# Fitting a helical minibinder to a strand surface

A surface built from β-strands poses a mixed chemical problem: a partner must cover nonpolar side chains while satisfying the backbone groups and charges among them. Here the surface belongs to a Tat pathway signal sequence domain protein from Phyllobacteriaceae, and the partner is an 82-residue minibinder.

Target sequence: MDMAKRNGPHLASALALMLAFVFQPAAAEETATSQGLSLELNRLEQNGAACRATLVAKNGFENNLDETAFELVMFDKAGLISLMTVFDFGALPAGKTRVQRFDLPQTSCPDLTRILINGVSRCAGTGIDVSRCEMNLSTNNRAGIVFGR

Starting binder: NISLEELMQQVVQMFSSLPLDDLSDEEYLEMKKKLKKFVKEEYDKGNTNIKKIMIKFMKEKYPDYFTPEMLKQLDLWYPGEN

The two are predicted to dock like this:
Amino acid sequence: MDMAKRNGPHLASALALMLAFVFQPAAAEETATSQGLSLELNRLEQNGAACRATLVAKNGFENNLDETAFELVMFDKAGLISLMTVFDFGALPAGKTRVQRFDLPQTSCPDLTRILINGVSRCAGTGIDVSRCEMNLSTNNRAGIVFGR
Amino acid sequence: NISLEELMQQVVQMFSSLPLDDLSDEEYLEMKKKLKKFVKEEYDKGNTNIKKIMIKFMKEKYPDYFTPEMLKQLDLWYPGEN
């Protein structure tokens, strides 16, 4: 609804400028939409005496990673550390998403209250290192416990 | 009844927790590749004991890394599986 106080040639000039900019959407420029590692806790499910954690890692860097691994710390209901271990995703080519399942031995999933990402333990590739991987790590959580840094 | 894929992931997870920080990334990748081959061979023979597989692998392929410290780490992961 146009405002009666602004009826003038400004609307025509603004429309011409708007049409020129609307014709060049930023979506036409190929820019990396993800420029780092992402790590998602997707699911926890009991597998016998182990709690199975399903994790999803994506390499959003332009660099191939020959080794990718995260140090994770698991907390129990009392807030005590129950396990500290490394989740090894192996090689992640540029743009690769990998799903892996890690069985936490002698762990009941209901007793697991938090998984801390303590750091990136390996991140090896040409032109990339652990520091760059840690600085560009994003996280996601679908499992209903606390997950992240 | 653990599958090969599950055994492989658990053995590699145990391997990654070991005190191997002195390895270069290339040495680590090579050792892990040899471990995966070894795990498949043991699985085909019917061996699915994660701790025994890792001990056997280190003794046979990398005896310089088979130390009391290594054994302590394996015992923390899988106590009582000898």

Binder helix 1 lies against the target strands carrying Val86 and Phe102. Helix 2 meets target Glu67, Asp88 and Arg122, while helix 4 reaches target Leu83. All structures and mutational effects are inferred from computer predictions, not measured. Each mutant is made from, and compared with, the working design, the best binder so far.

## S16Y/W77F/N82Q

Binder Ser16, in helix 1, touches target Val86 and hydrogen-bonds to its backbone. Binder Trp77, in helix 4, rests on target Leu83, Thr85 and Pro105, while the binder's terminal Asn82 has no steady partner. The modelled interface deteriorates sharply. No reliable pose emerges; tyrosine may be too bulky beside the strand, though its effect is not isolated.

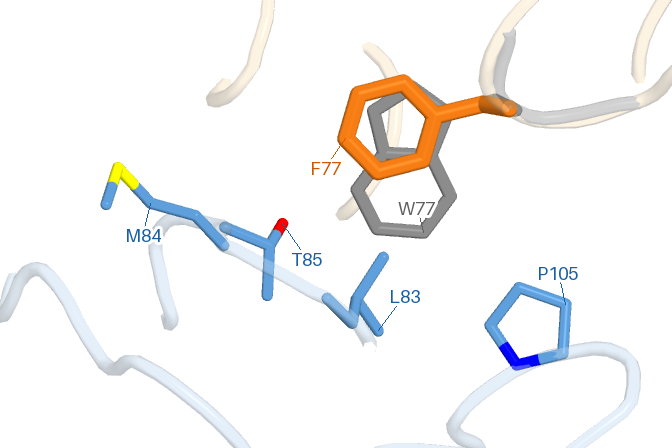
W77F overlaid on the earlier pose, with the old side chain gray, the new one orange, and target Leu83, Thr85 and Pro105 blue. Throughout, dashed lines are the polar contacts of just the one model drawn; the description keeps to bonds found in a majority of the models.

## Q10D/L29K/Y78I

Binder Gln10 hydrogen-bonds to target Asp103, and binder Leu29 and Tyr78 touch target Glu67 and Pro105, respectively. With all three replaced, the modelled interface deteriorates. The binder's placement is uncertain, but the new aspartate could repel target Asp103.

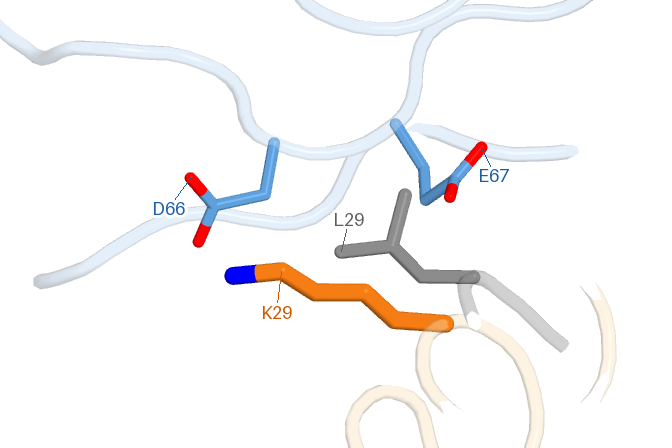
L29K beside target Asp66 and Glu67.

## Q10H/S16T/S17T

In binder helix 1, Gln10 and Ser16 hydrogen-bond to target Asp103 and Val86, and Ser17 grazes target Thr85. This mutant's modelled interface deteriorates greatly, leaving no dependable pose. Two adjacent β-branched threonines may strain the helix or crowd the strand.

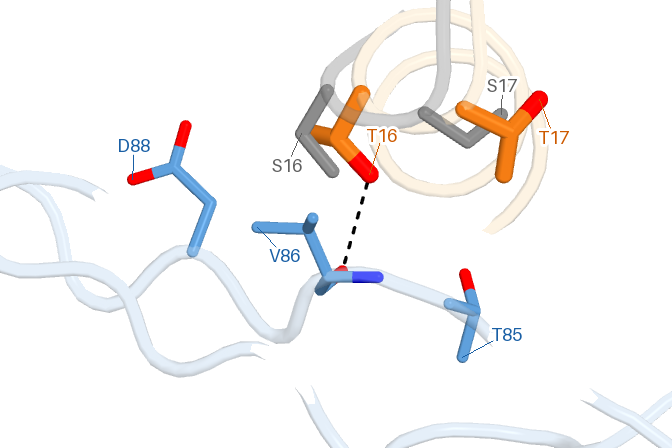
S16T/S17T near target Thr85, Val86 and Asp88.

## S16Q/W77T/Y78V

Binder Ser16, against target Val86, grows longer, while binder Trp77 and Tyr78 lose the rings that meet target Pro105. A large deterioration of the modelled interface follows. New contacts cannot be assigned, but crowding and lost aromatic packing are both plausible causes.

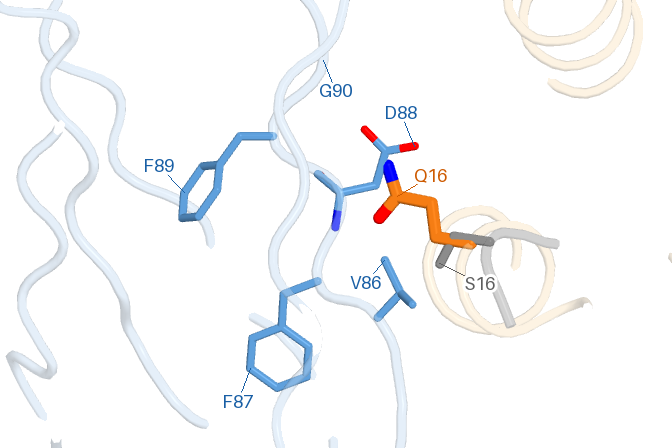
S16Q superimposed on the earlier pose, along target Val86 to Gly90.

## Q9K/Y28W/L29Y

Binder Gln9 brushes target Gln100 and Arg101. In binder helix 2, Tyr28 contacts target Glu67 and Arg122 and hydrogen-bonds to target Asp88, while Leu29 touches target Glu67. The modelled interface is essentially unchanged, and the working design stays.

Binder Trp28 keeps the packing without the hydrogen bond, suggesting that the ring matters more than the hydroxyl. Binder Tyr29 only skims target Glu67, and binder Lys9 sits near the like charge of target Arg101.

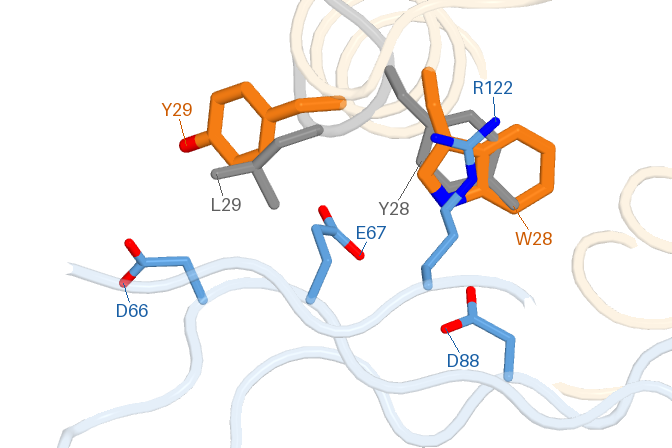
Y28W/L29Y with target Glu67, Asp88 and Arg122.

## L23A/D25R/L29A

Binder Asp25 forms a salt bridge with target Arg122, which the binder's loop residue Leu23 just reaches. Binder Leu29 lies against target Glu67. The modelled interface deteriorates severely. No pose can be trusted, but reversing the charge probably turns attraction into repulsion, and the alanines may remove supporting packing.

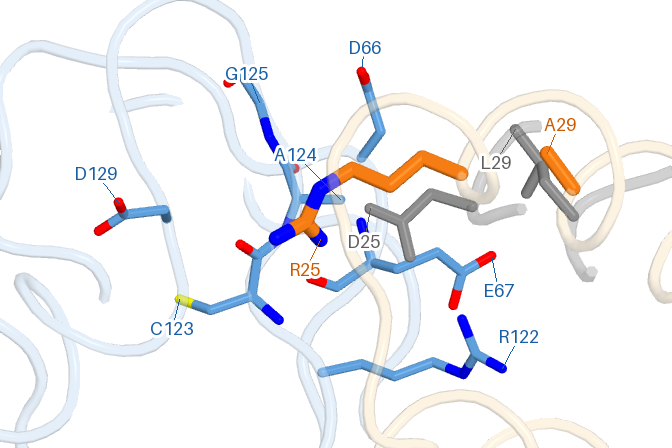
D25R/L29A laid onto the earlier pose, near target Glu67, Arg122 and Ala124.

## Q13N/S16A/L20Q

Binder Gln13 lies against target Phe87 and Phe102, binder Ser16 bonds to the backbone of target Val86, and binder Leu20 grazes target Arg122. The modelled interface improves greatly, and this mutant becomes the working design.

Binder Asn13 touches target Val86 and Phe102 and hydrogen-bonds to the backbone of target Asp88. Binder Ala16 still meets target Val86, while its neighbour Ser17 gains hydrogen bonds to that residue's backbone and to target Thr85. Binder Gln20 remains peripheral, and binder Tyr28 loses its hydrogen bond. Shorter side chains may let helix 1 settle against the strand, although no single mutation can be credited.

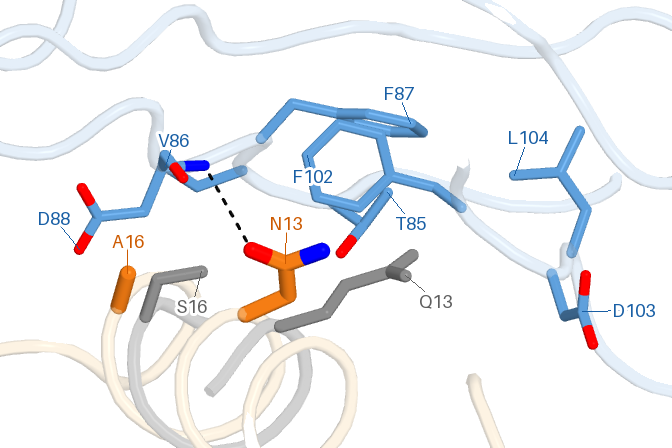
Q13N/S16A facing target Val86, Phe87, Asp88 and Phe102.

## A16M/K32H/W77Y

Binder Ala16 touches target Val86, binder Lys32 forms salt bridges with target Glu67 and Asp88, and binder Trp77 now covers target Ile81 through Met84. Here the modelled interface deteriorates sharply, and the pose is unresolved. Mostly neutral histidine is probably a poor substitute between two carboxylates, and methionine may crowd the strand.

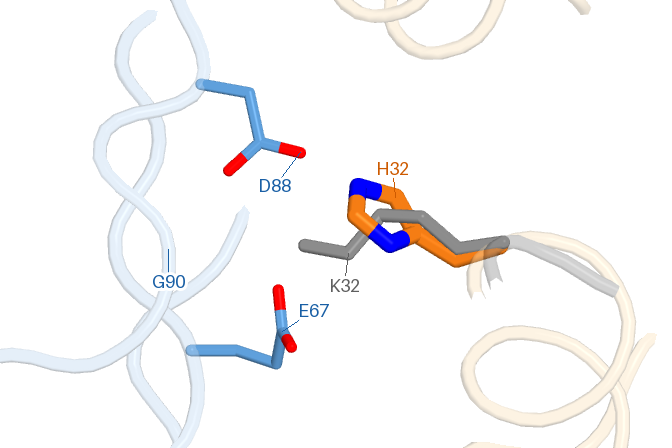
K32H placed on the earlier pose, beside target Glu67, Asp88 and Gly90.

## S17V/K32Y/Y78W

Binder Ser17 hydrogen-bonds to target Thr85 and Val86, and binder Lys32 pairs with target Glu67 and Asp88. Binder Tyr78 bonds to target Thr85 and touches target Pro105. Replacing them makes the modelled interface deteriorate greatly. No convincing arrangement is predicted, perhaps because valine lacks serine's hydroxyl and tyrosine lacks lysine's charge.

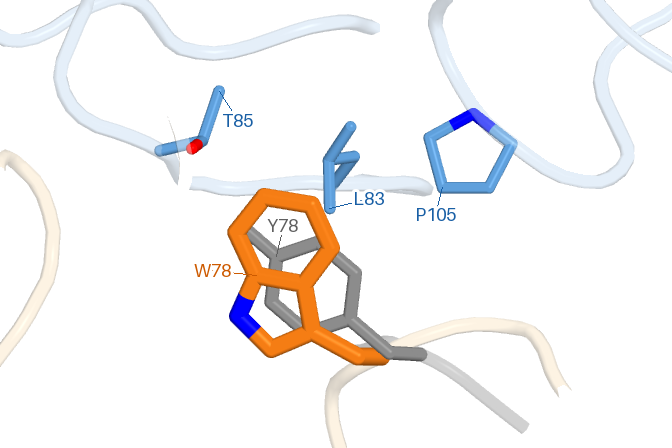
Y78W overlaid on the earlier pose, with target Leu83, Thr85 and Pro105.

## Q9K

In the working design, binder Gln9 hydrogen-bonds to target Gln100. With lysine in its place, the modelled interface deteriorates steeply. Lysine only brushes target Gln100 and Arg101, so the lost bond is a likely cause. That would also fit its earlier tolerance in Q9K/Y28W/L29Y, when there was no such bond to lose.

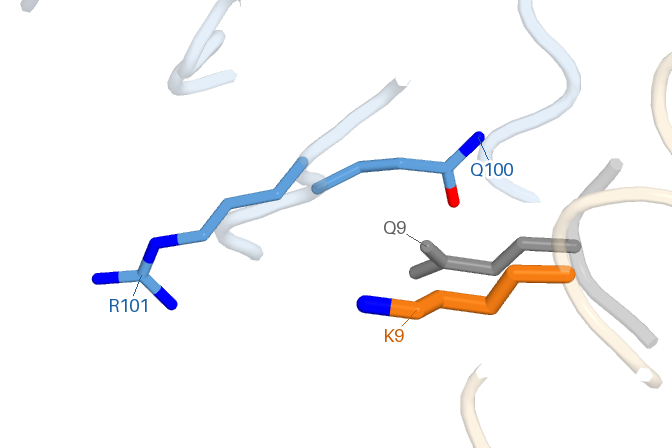
Q9K next to target Gln100 and Arg101.

## E6K

Binder Glu6, early in helix 1, forms a salt bridge with target Arg52. On reversal of its charge, the modelled interface deteriorates severely. The lysine lies near target Arg52 and Arg101, so repulsion has probably replaced attraction.

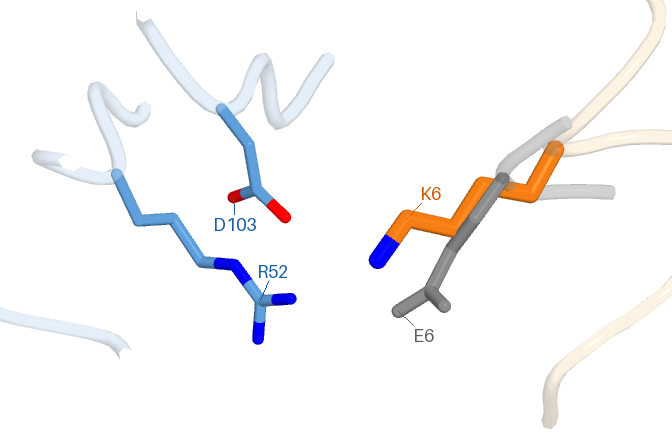
E6K with target Arg52 and Asp103.

## N13Q

Binder Asn13, which touches target Val86 and Phe102 and bonds to the backbone of target Asp88, reverts to glutamine. The modelled interface improves, and the mutation is carried forward.

The longer amide stays on target Phe102 and reaches the backbone of target Asp103, while binder Gln9 gains a hydrogen bond to the backbone of target Arg101. These bonds may explain the gain. Asparagine was evidently not required for the earlier improvement, which points to S16A or L20Q.

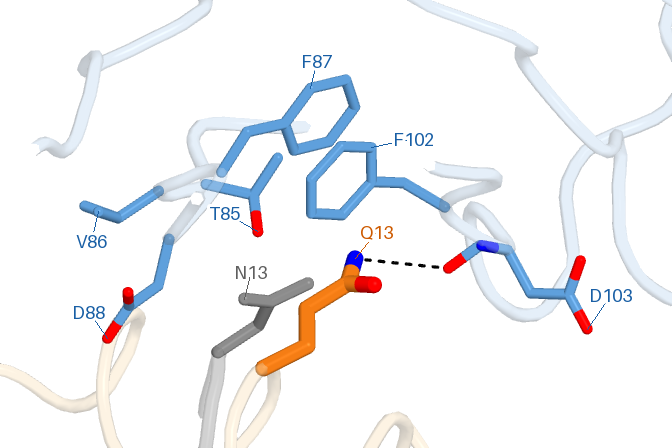
N13Q among target Val86, Asp88, Phe102 and Asp103.

## M8K/Q13N/M54I

Binder Met8 in helix 1 and Met54 in helix 3 have no steady target contacts. Binder Gln13, against target Phe102 and Asp103, shortens again. The modelled interface improves, and all three mutations enter the working design.

Binder Asn13 now contacts target Phe87 and Phe102 and hydrogen-bonds to target Gln100 and the backbone of target Asp88. Binder Glu6 adds a salt bridge to target Arg101. Since glutamine was just preferred, binder Lys8 or Ile54 may act indirectly, but neither steadily touches the target, and the contacts do not explain how.

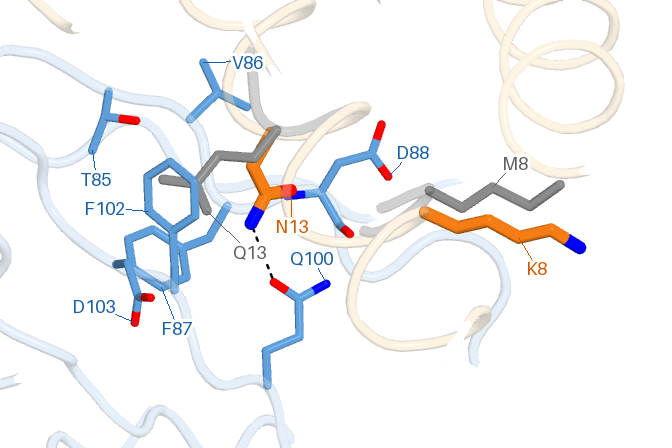
Q13N/M8K with target Phe87, Asp88, Gln100 and Phe102.

## N13Q/M14F/A16F

Binder Asn13 links target Asp88 and Gln100, binder Met14 rests on target Phe102 and Pro105, and binder Ala16 meets target Val86. When all three are enlarged, the modelled interface deteriorates greatly.

The binder shifts: its Phe16 lies on target Asp88, its Phe14 finds no steady partner, and its Glu6 loses both salt bridges, although its Gln13 bonds to the backbone of target Arg101. Bulk at binder position 16 may displace the helix.

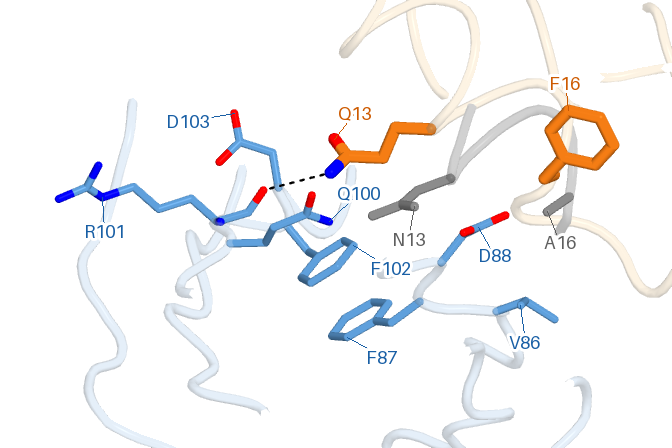
N13Q/A16F near target Val86, Asp88, Arg101 and Phe102.

## E26K

Binder Glu26, in helix 2, makes no lasting contact with the target. The modelled interface holds about level, and the mutation is not kept. Lysine likewise finds no partner, which probably explains why this charge reversal is tolerated.

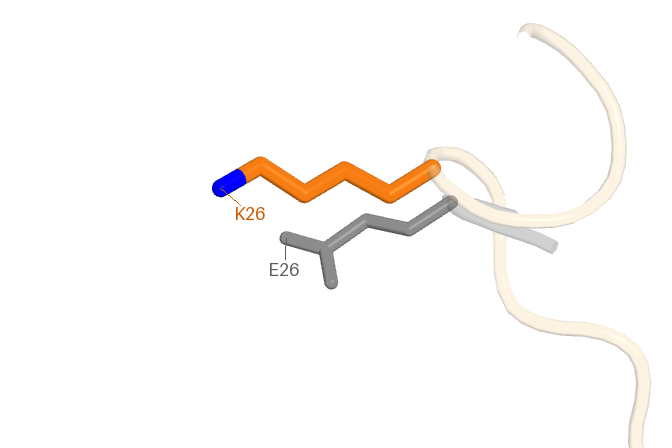
E26K, with no target residue close enough to draw.

## Q9I/Y28R/L29M

Binder Gln9 touches target Gln100, binder Tyr28 bonds to target Asp88 and leans on target Arg122, and binder Leu29 meets target Glu67. The modelled interface deteriorates sharply, so the working design stands.

Binder Ile9 contacts target Gln100 and Phe102, and binder Met29 retains target Glu67, but binder Arg28 has no steady partner. Binder Asn13 also loses its bond to target Gln100. Removing the ring and disturbing the polar contacts of helix 1 may both contribute.

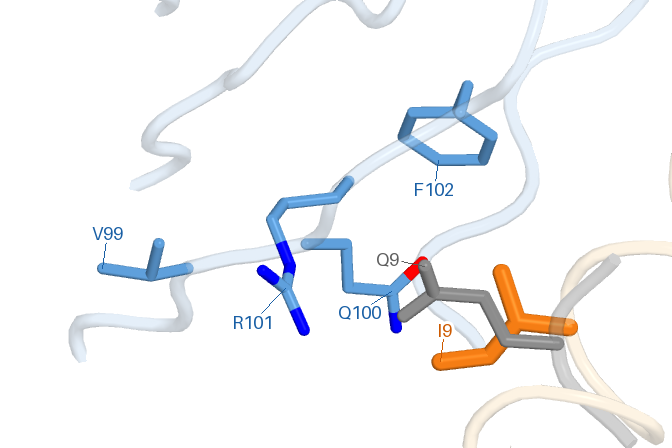
Q9I beside target Gln100, Arg101 and Phe102.

## The resulting design and its target

The best design overall carries M8K/Q13N/S16A/L20Q/M54I. Its modelled interface is greatly improved over the start and is predicted with confidence.

Final binder: NISLEELKQQVVNMFASLPQDDLSDEEYLEMKKKLKKFVKEEYDKGNTNIKKIIIKFMKEKYPDYFTPEMLKQLDLWYPGEN

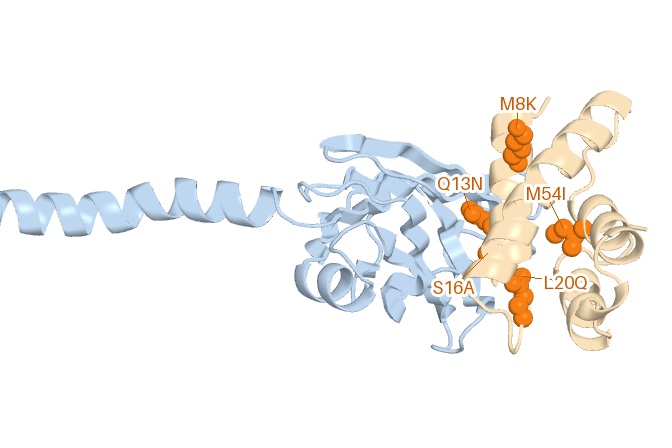
The final complex, with the target pale blue, the binder pale orange, and side chains that differ from the start as orange spheres.

Along binder helix 1, the predictions favor an acid at position 6 for target Arg52 and Arg101, and glutamines at 9 and 10 for target Gln100 and Asp103. They favor an amide at 13 and methionine at 14 over target Phe102, with the better amide length depending on context. Small alanine at 16 and hydrogen-bonding serine at 17 suit target Thr85 and Val86.

On binder helix 2, the favored pattern is an acid at 25 and an aromatic ring at 28 for target Arg122, with lysine at 32 between target Glu67 and Asp88. Binder Trp77 covers target Leu83 and Pro105.

The clearest things to avoid are lysine at binder position 6, and lysine at 9 where it displaces a hydrogen bond. Combined mutants also argue, less directly, against larger residues at 16, β-branching at 17, loss of the helix 2 salt bridges and replacement of binder Trp77.